# Residue replacements in a nanobody against a putative Bacteroidota endonuclease

The starting design was a 126-residue nanobody (VHH) that could not be placed reliably on its target, a putative endonuclease from Bacteroidota. All structures and binding outcomes described here were computed, and none was measured.

Target sequence: MSSYNFYTYILTNKSKRVLYTGITNNLERRLYEHYTGADQPNSFTHKYQCYYLIWFERYQHVQQAIDREKEIKGWLRKKKVGLIGETNPDWRFLNEDIVEWPPSK

Starting design: QVQLVESGGGLVQAGGSLRLSCAASGLTHTLLTMAWFRRAPGKEREFVAAISLVVDKTYYADSVKGRFTISRDHAKNTVSLQMNSLRPEDTAVYYCAAALGLRRSGVPTDGAYKYWGQGTRVTVSA

Residues are numbered sequentially along each chain, not by an antibody scheme. Each round compared one replacement with the parent sequence, the best design up to that point.

Round 1. Leu31Gly removed a side chain from the binder's CDR1 loop, where the leucine had no assignable contacts. The predicted effect was weaker binding, and the parent sequence was kept. The variant's placement was also uncertain, so contacts offered no explanation, although glycine may have loosened the loop.

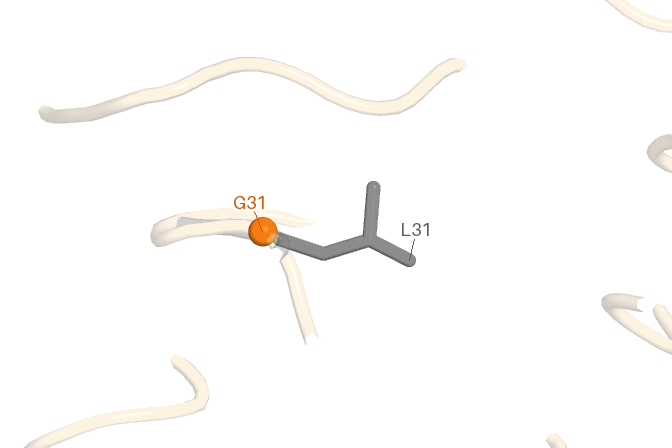
Leu31Gly, with no target residue near enough to draw; close-ups show the old side chain in gray, the new one in orange and target residues in blue. Dashes in these pictures mark polar contacts in a single prediction; the description keeps to bonds found in a majority of the models.

Round 2. Arg104Asp reversed a charge in CDR3, at a residue whose partners were likewise unknown. The binder was expected to bind about as tightly, and arginine was retained. The variant still lacked a dependable position on the target.

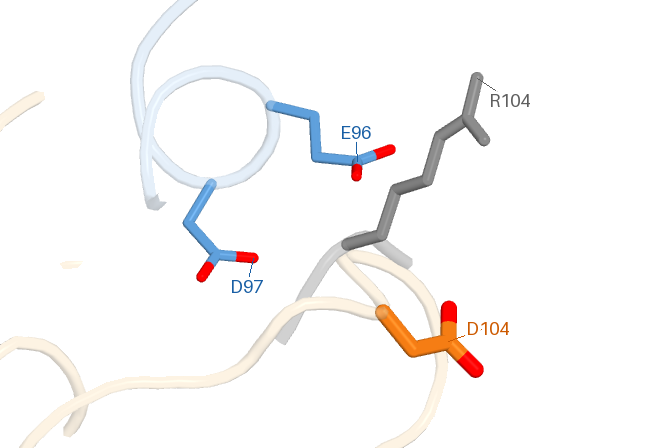
Arg104Asp, with target Glu96 and Asp97.

Round 3. Thr30Ser removed a methyl group from a CDR1 residue with no established contacts. In the model, the binder appeared to bind more tightly, and the variant became the parent sequence. It now adopted a defined pose, with Ser30 hydrogen-bonded to the backbone of target Phe56, in a strand, and resting against target Thr87, in a helix. Serine probably fitted its hydroxyl there more easily than branched threonine did.

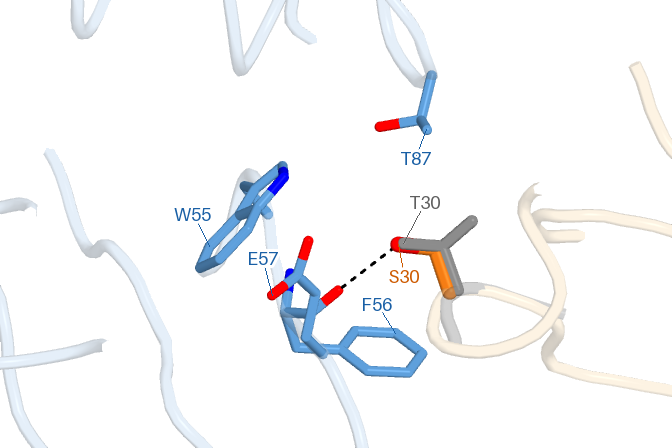
Thr30Ser, with target Trp55, Phe56, Glu57 and Thr87.

Round 4. Leu31Tyr placed an aromatic ring in CDR1, where the leucine's backbone had hydrogen-bonded to target Arg58. All told, the variant was predicted to bind far more weakly, and it was discarded. The binder could no longer be positioned with confidence, suggesting that the ring did not fit the loop's bound arrangement.

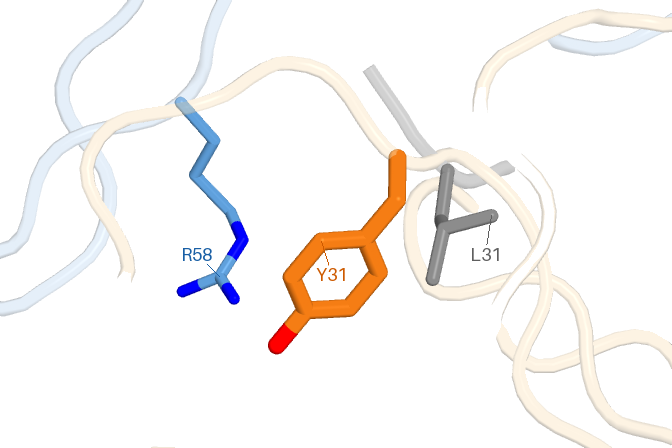
Leu31Tyr, with target Arg58.

Round 5. Ser52Asn lengthened a CDR2 residue that had made no persistent contact with the target. Predicted binding was improved, and the replacement was carried forward. Asn52 formed a hydrogen bond to the backbone of target Asp97, its amide presumably spanning a gap too wide for serine.

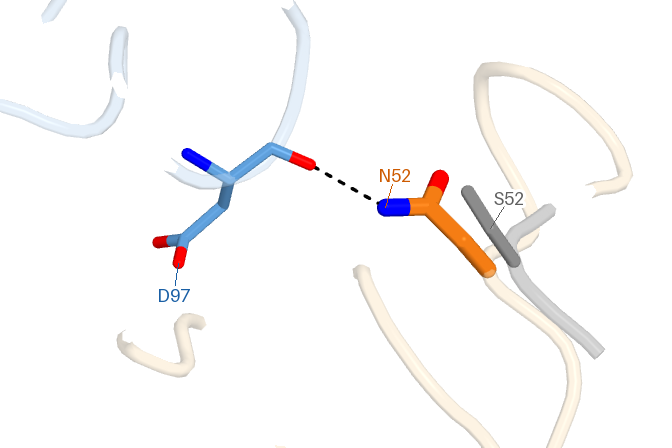
Ser52Asn, with target Asp97.

Round 6. Asn52Met exchanged that amide, bonded to the backbone of target Asp97, for a thioether. The computed effect was weaker binding, so asparagine stayed. Met52 only grazed Asp97 and could not donate a side-chain hydrogen bond, supporting the inference that this bond mattered.

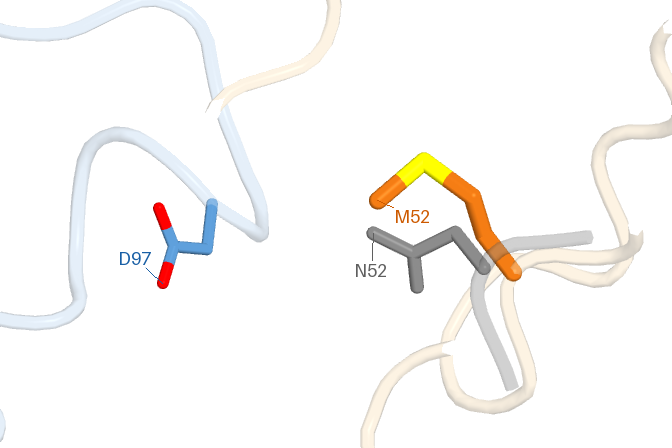
Asn52Met, with target Asp97.

Round 7. His29Arg altered a CDR1 residue that lay against target Glu57 and Tyr59 and bonded to the backbone of target Arg58 through both its main chain and its side chain. The binder was expected to bind more tightly, and Arg29 entered the parent sequence. The contacts were unchanged and did not explain the gain, although a positive charge near Glu57 may have helped.

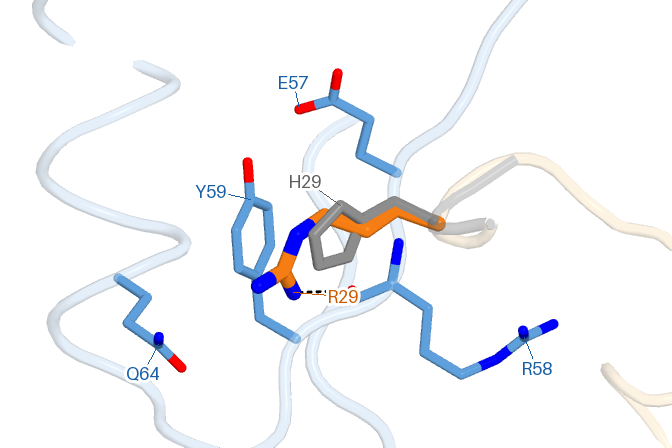
His29Arg, with target Glu57, Arg58, Tyr59 and Gln64.

Round 8. Ser30Arg put a long, charged side chain where serine had bonded to the backbone of target Phe56 and touched Thr87. The modelled binder appeared to bind about as tightly, and serine was kept. Arg30 lay against target Trp55, Glu57 and Thr87 and formed salt bridges with Glu57 and Glu86. These gains were plausibly offset by the lost hydrogen bond and by repulsion from nearby target Arg68.

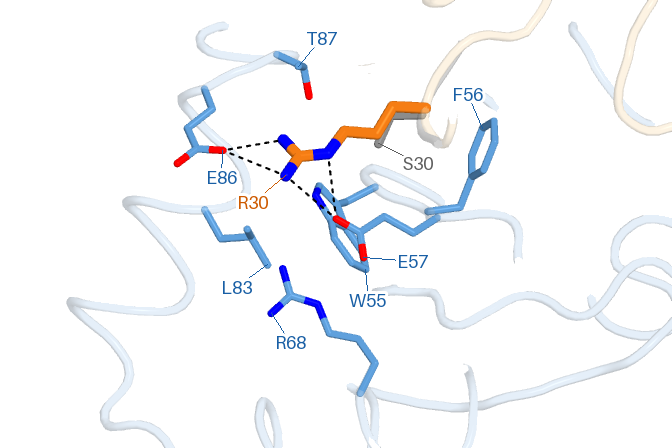
Ser30Arg, with target residues including Trp55, Glu57, Arg68, Glu86 and Thr87.

Round 9. Leu31Gln introduced a polar side chain at the CDR1 position whose backbone bonded to target Arg58. Overall, the variant was computed to bind more weakly and was not retained. Gln31 lost that bond and only brushed target Phe56 and Arg58. Elsewhere, the backbone of binder His74 gained a hydrogen bond to target Gln60, and binder Leu100 moved from target Thr87 to Asn88 and Leu94. Together with the glycine and tyrosine results, this suggested that leucine's size and nonpolar character helped seat the loop.

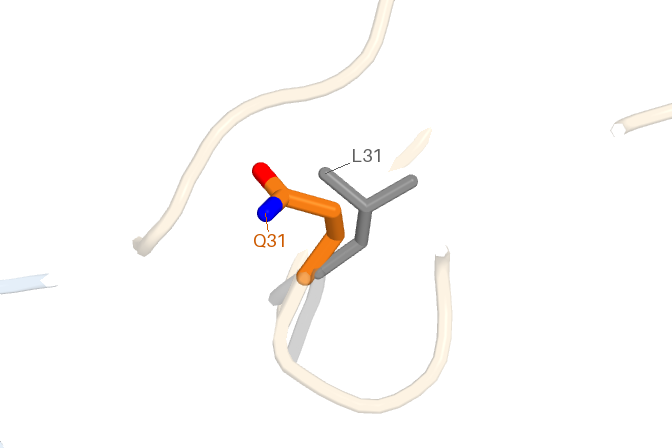
Leu31Gln, with no target residue near enough to draw.

Round 10. Thr33Ala shortened a CDR1 residue that had no lasting contact with the target. In terms of predicted binding, the variant was improved, and it became the parent sequence. Ala33 made no lasting contact either, so the cause was unclear; an indirect effect on loop shape was possible.

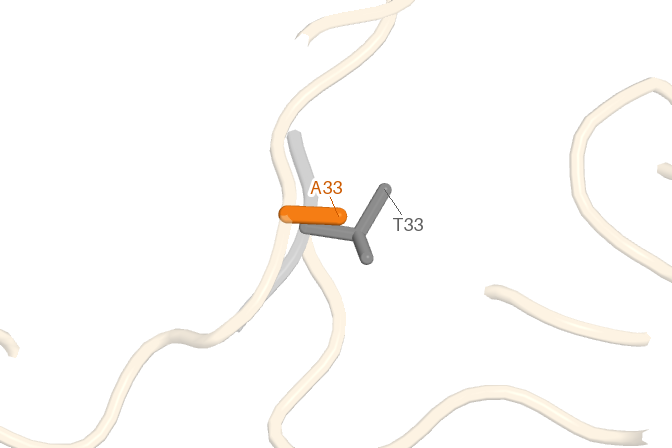
Thr33Ala, with no target residue within drawing distance.

Round 11. Gly101Asp added a carboxylate in CDR3, where glycine had made only glancing contact with target Arg92, Leu94 and Asp97. Binding was predicted to become neither stronger nor weaker, and glycine remained. Asp101 formed a salt bridge with Arg92 and rested on Leu94, but binder Arg104 now also lay near Arg92. That repulsion, or the cost of desolvating aspartate, may have cancelled the benefit.

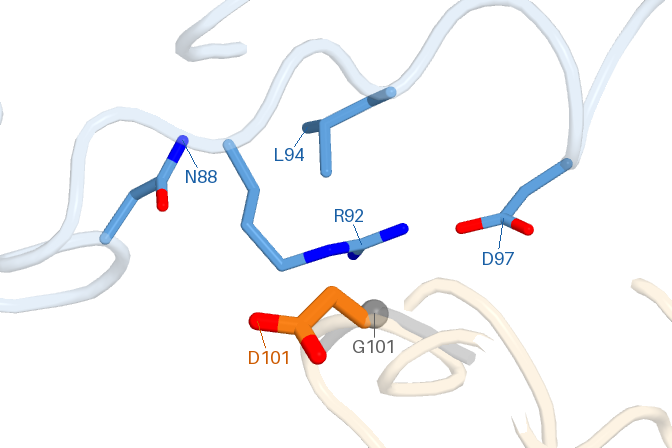
Gly101Asp, with target Asn88, Arg92, Leu94 and Asp97.

Round 12. Arg29Asn shortened and neutralized the CDR1 residue that lay against target Glu57 and Tyr59 and bonded to the Arg58 backbone. The binder was expected to bind less tightly, so arginine was kept. Asn29 preserved the hydrogen bonds and touched Glu57 and Arg58, but no longer packed against Tyr59. Reach and positive charge therefore seemed to contribute beyond hydrogen bonding alone.

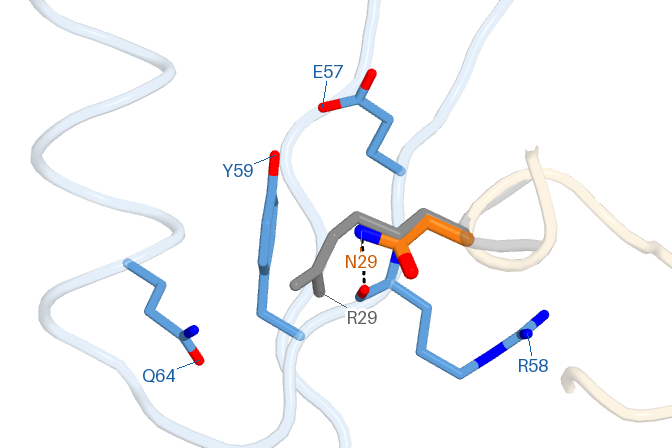
Arg29Asn, with target Glu57, Arg58, Tyr59 and Gln64.

Round 13. Ser30Ile put a branched hydrocarbon in place of the CDR1 serine that bonded to the backbone of target Phe56 and touched Thr87. In the model, the binder appeared to bind much less tightly, and the variant was dropped. Ile30 retained only the Thr87 contact. Binder Arg29 gained a salt bridge with target Glu57 but lost its side-chain bond to the Arg58 backbone. Isoleucine thus seemed both to forfeit a hydrogen bond and to disturb its neighbour.

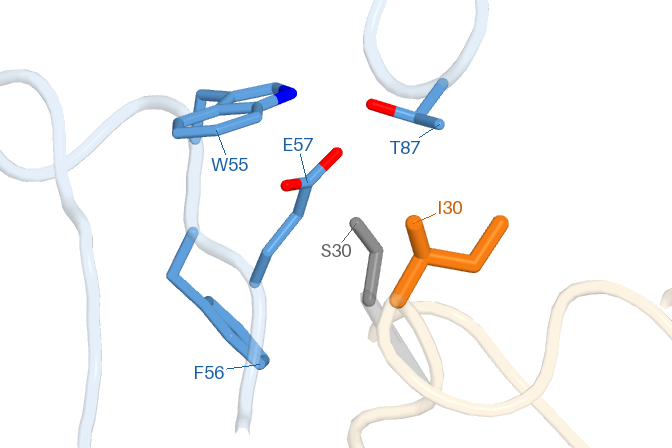
Ser30Ile, with target Trp55, Phe56, Glu57 and Thr87.

Round 14. Leu100Tyr introduced an aromatic ring in CDR3, where leucine had rested on target Thr87. All told, the variant was predicted to bind more strongly, and it was carried forward. Tyr100 touched the same residue, so no new partner explained the gain; its broad ring may have covered that part of the helix better.

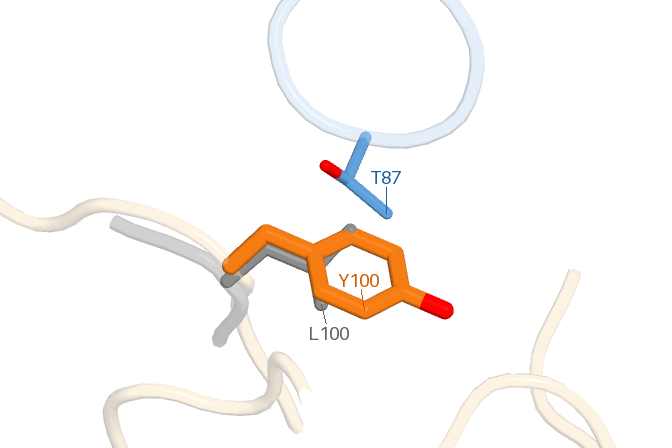
Leu100Tyr, with target Thr87.

Round 15. Leu32Tyr enlarged a CDR1 side chain that nestled against target Phe56, Asp97 and Ile98. Predicted binding was severely impaired, and leucine was retained. No reliable pose remained, possibly because this largely hydrophobic site could not accommodate a longer, rigid side chain with a polar tip.

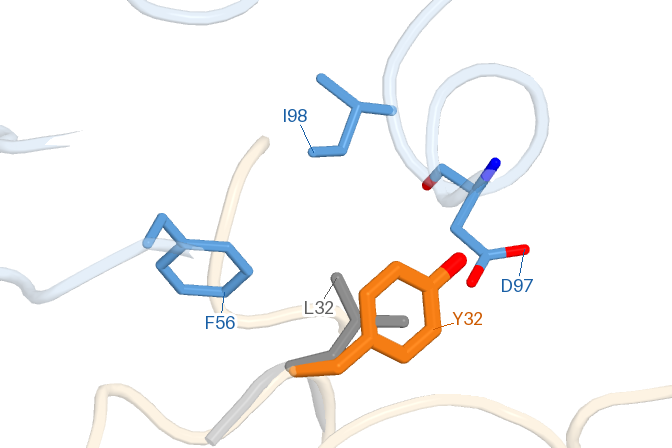
Leu32Tyr laid onto the earlier design's pose, with target Phe56, Asp97 and Ile98.

Round 16. Ser30Leu placed a nonpolar side chain where serine had bonded to the backbone of target Phe56 and touched Thr87. The predicted effect was much weaker binding, and the parent sequence stood. Leu30 contacted target Trp55, Glu57 and Thr87 but lacked the Phe56 bond, and both the side chain of binder Arg29 and the backbone of binder Leu53 lost hydrogen bonds to target Arg58. Unlike arginine, leucine apparently added bulk without compensating polar interactions.

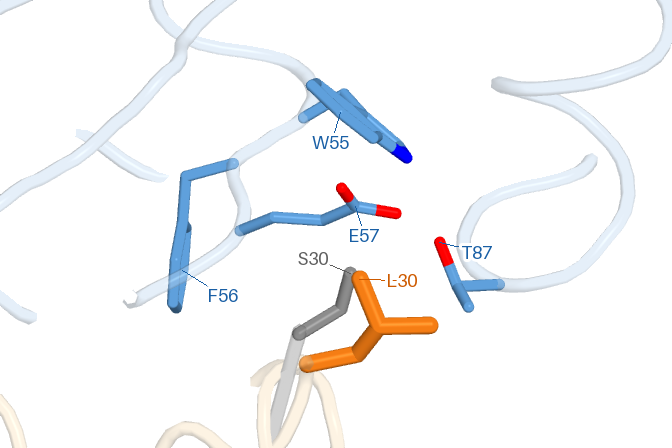
Ser30Leu, with target Trp55, Phe56, Glu57 and Thr87.

The best design overall arose in round 14 and carried His29Arg, Thr30Ser, Thr33Ala, Ser52Asn and Leu100Tyr. It was predicted to bind far better than the starting design, with a confidently modelled interface.

Final design: QVQLVESGGGLVQAGGSLRLSCAASGLTRSLLAMAWFRRAPGKEREFVAAINLVVDKTYYADSVKGRFTISRDHAKNTVSLQMNSLRPEDTAVYYCAAAYGLRRSGVPTDGAYKYWGQGTRVTVSA

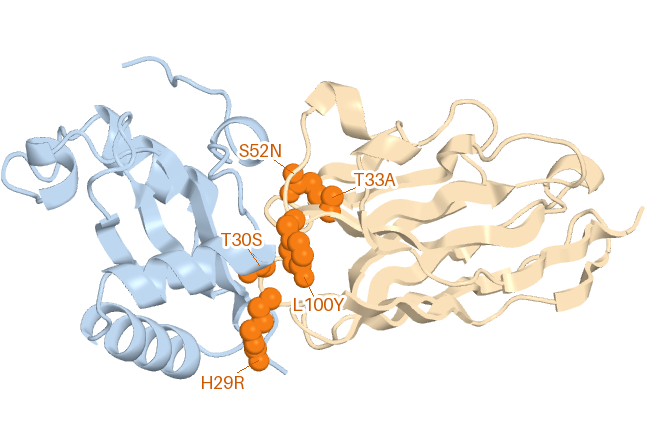
The final complex, with the target in pale blue, the binder in pale orange and side chains that differ from the start as orange spheres.

Taken together, the predictions favored a binder that hydrogen-bonded to the target strand at Phe56 and Arg58, chiefly through CDR1. The preferred binder residues were a long, positive arginine at 29, a small hydrogen-bonding serine at 30, leucines at 31 and 32, and alanine over threonine at 33. In CDR2, they favored an amide at 52 that reached the backbone of target Asp97, and in CDR3, tyrosine over leucine at 100, against target Thr87. Binder Val54 also covered target Tyr7, Leu27, Phe56 and Ile98, with further contacts from binder Leu53, Val55 and Leu102, although these positions were never varied.

The predictions disfavored bulky aliphatic residues at binder position 30, tyrosine at 31 or 32, glycine or glutamine at 31, asparagine at 29 and methionine at 52. New salt bridges from positions 30 and 101, each accompanied by a close approach of like charges, brought no net predicted gain.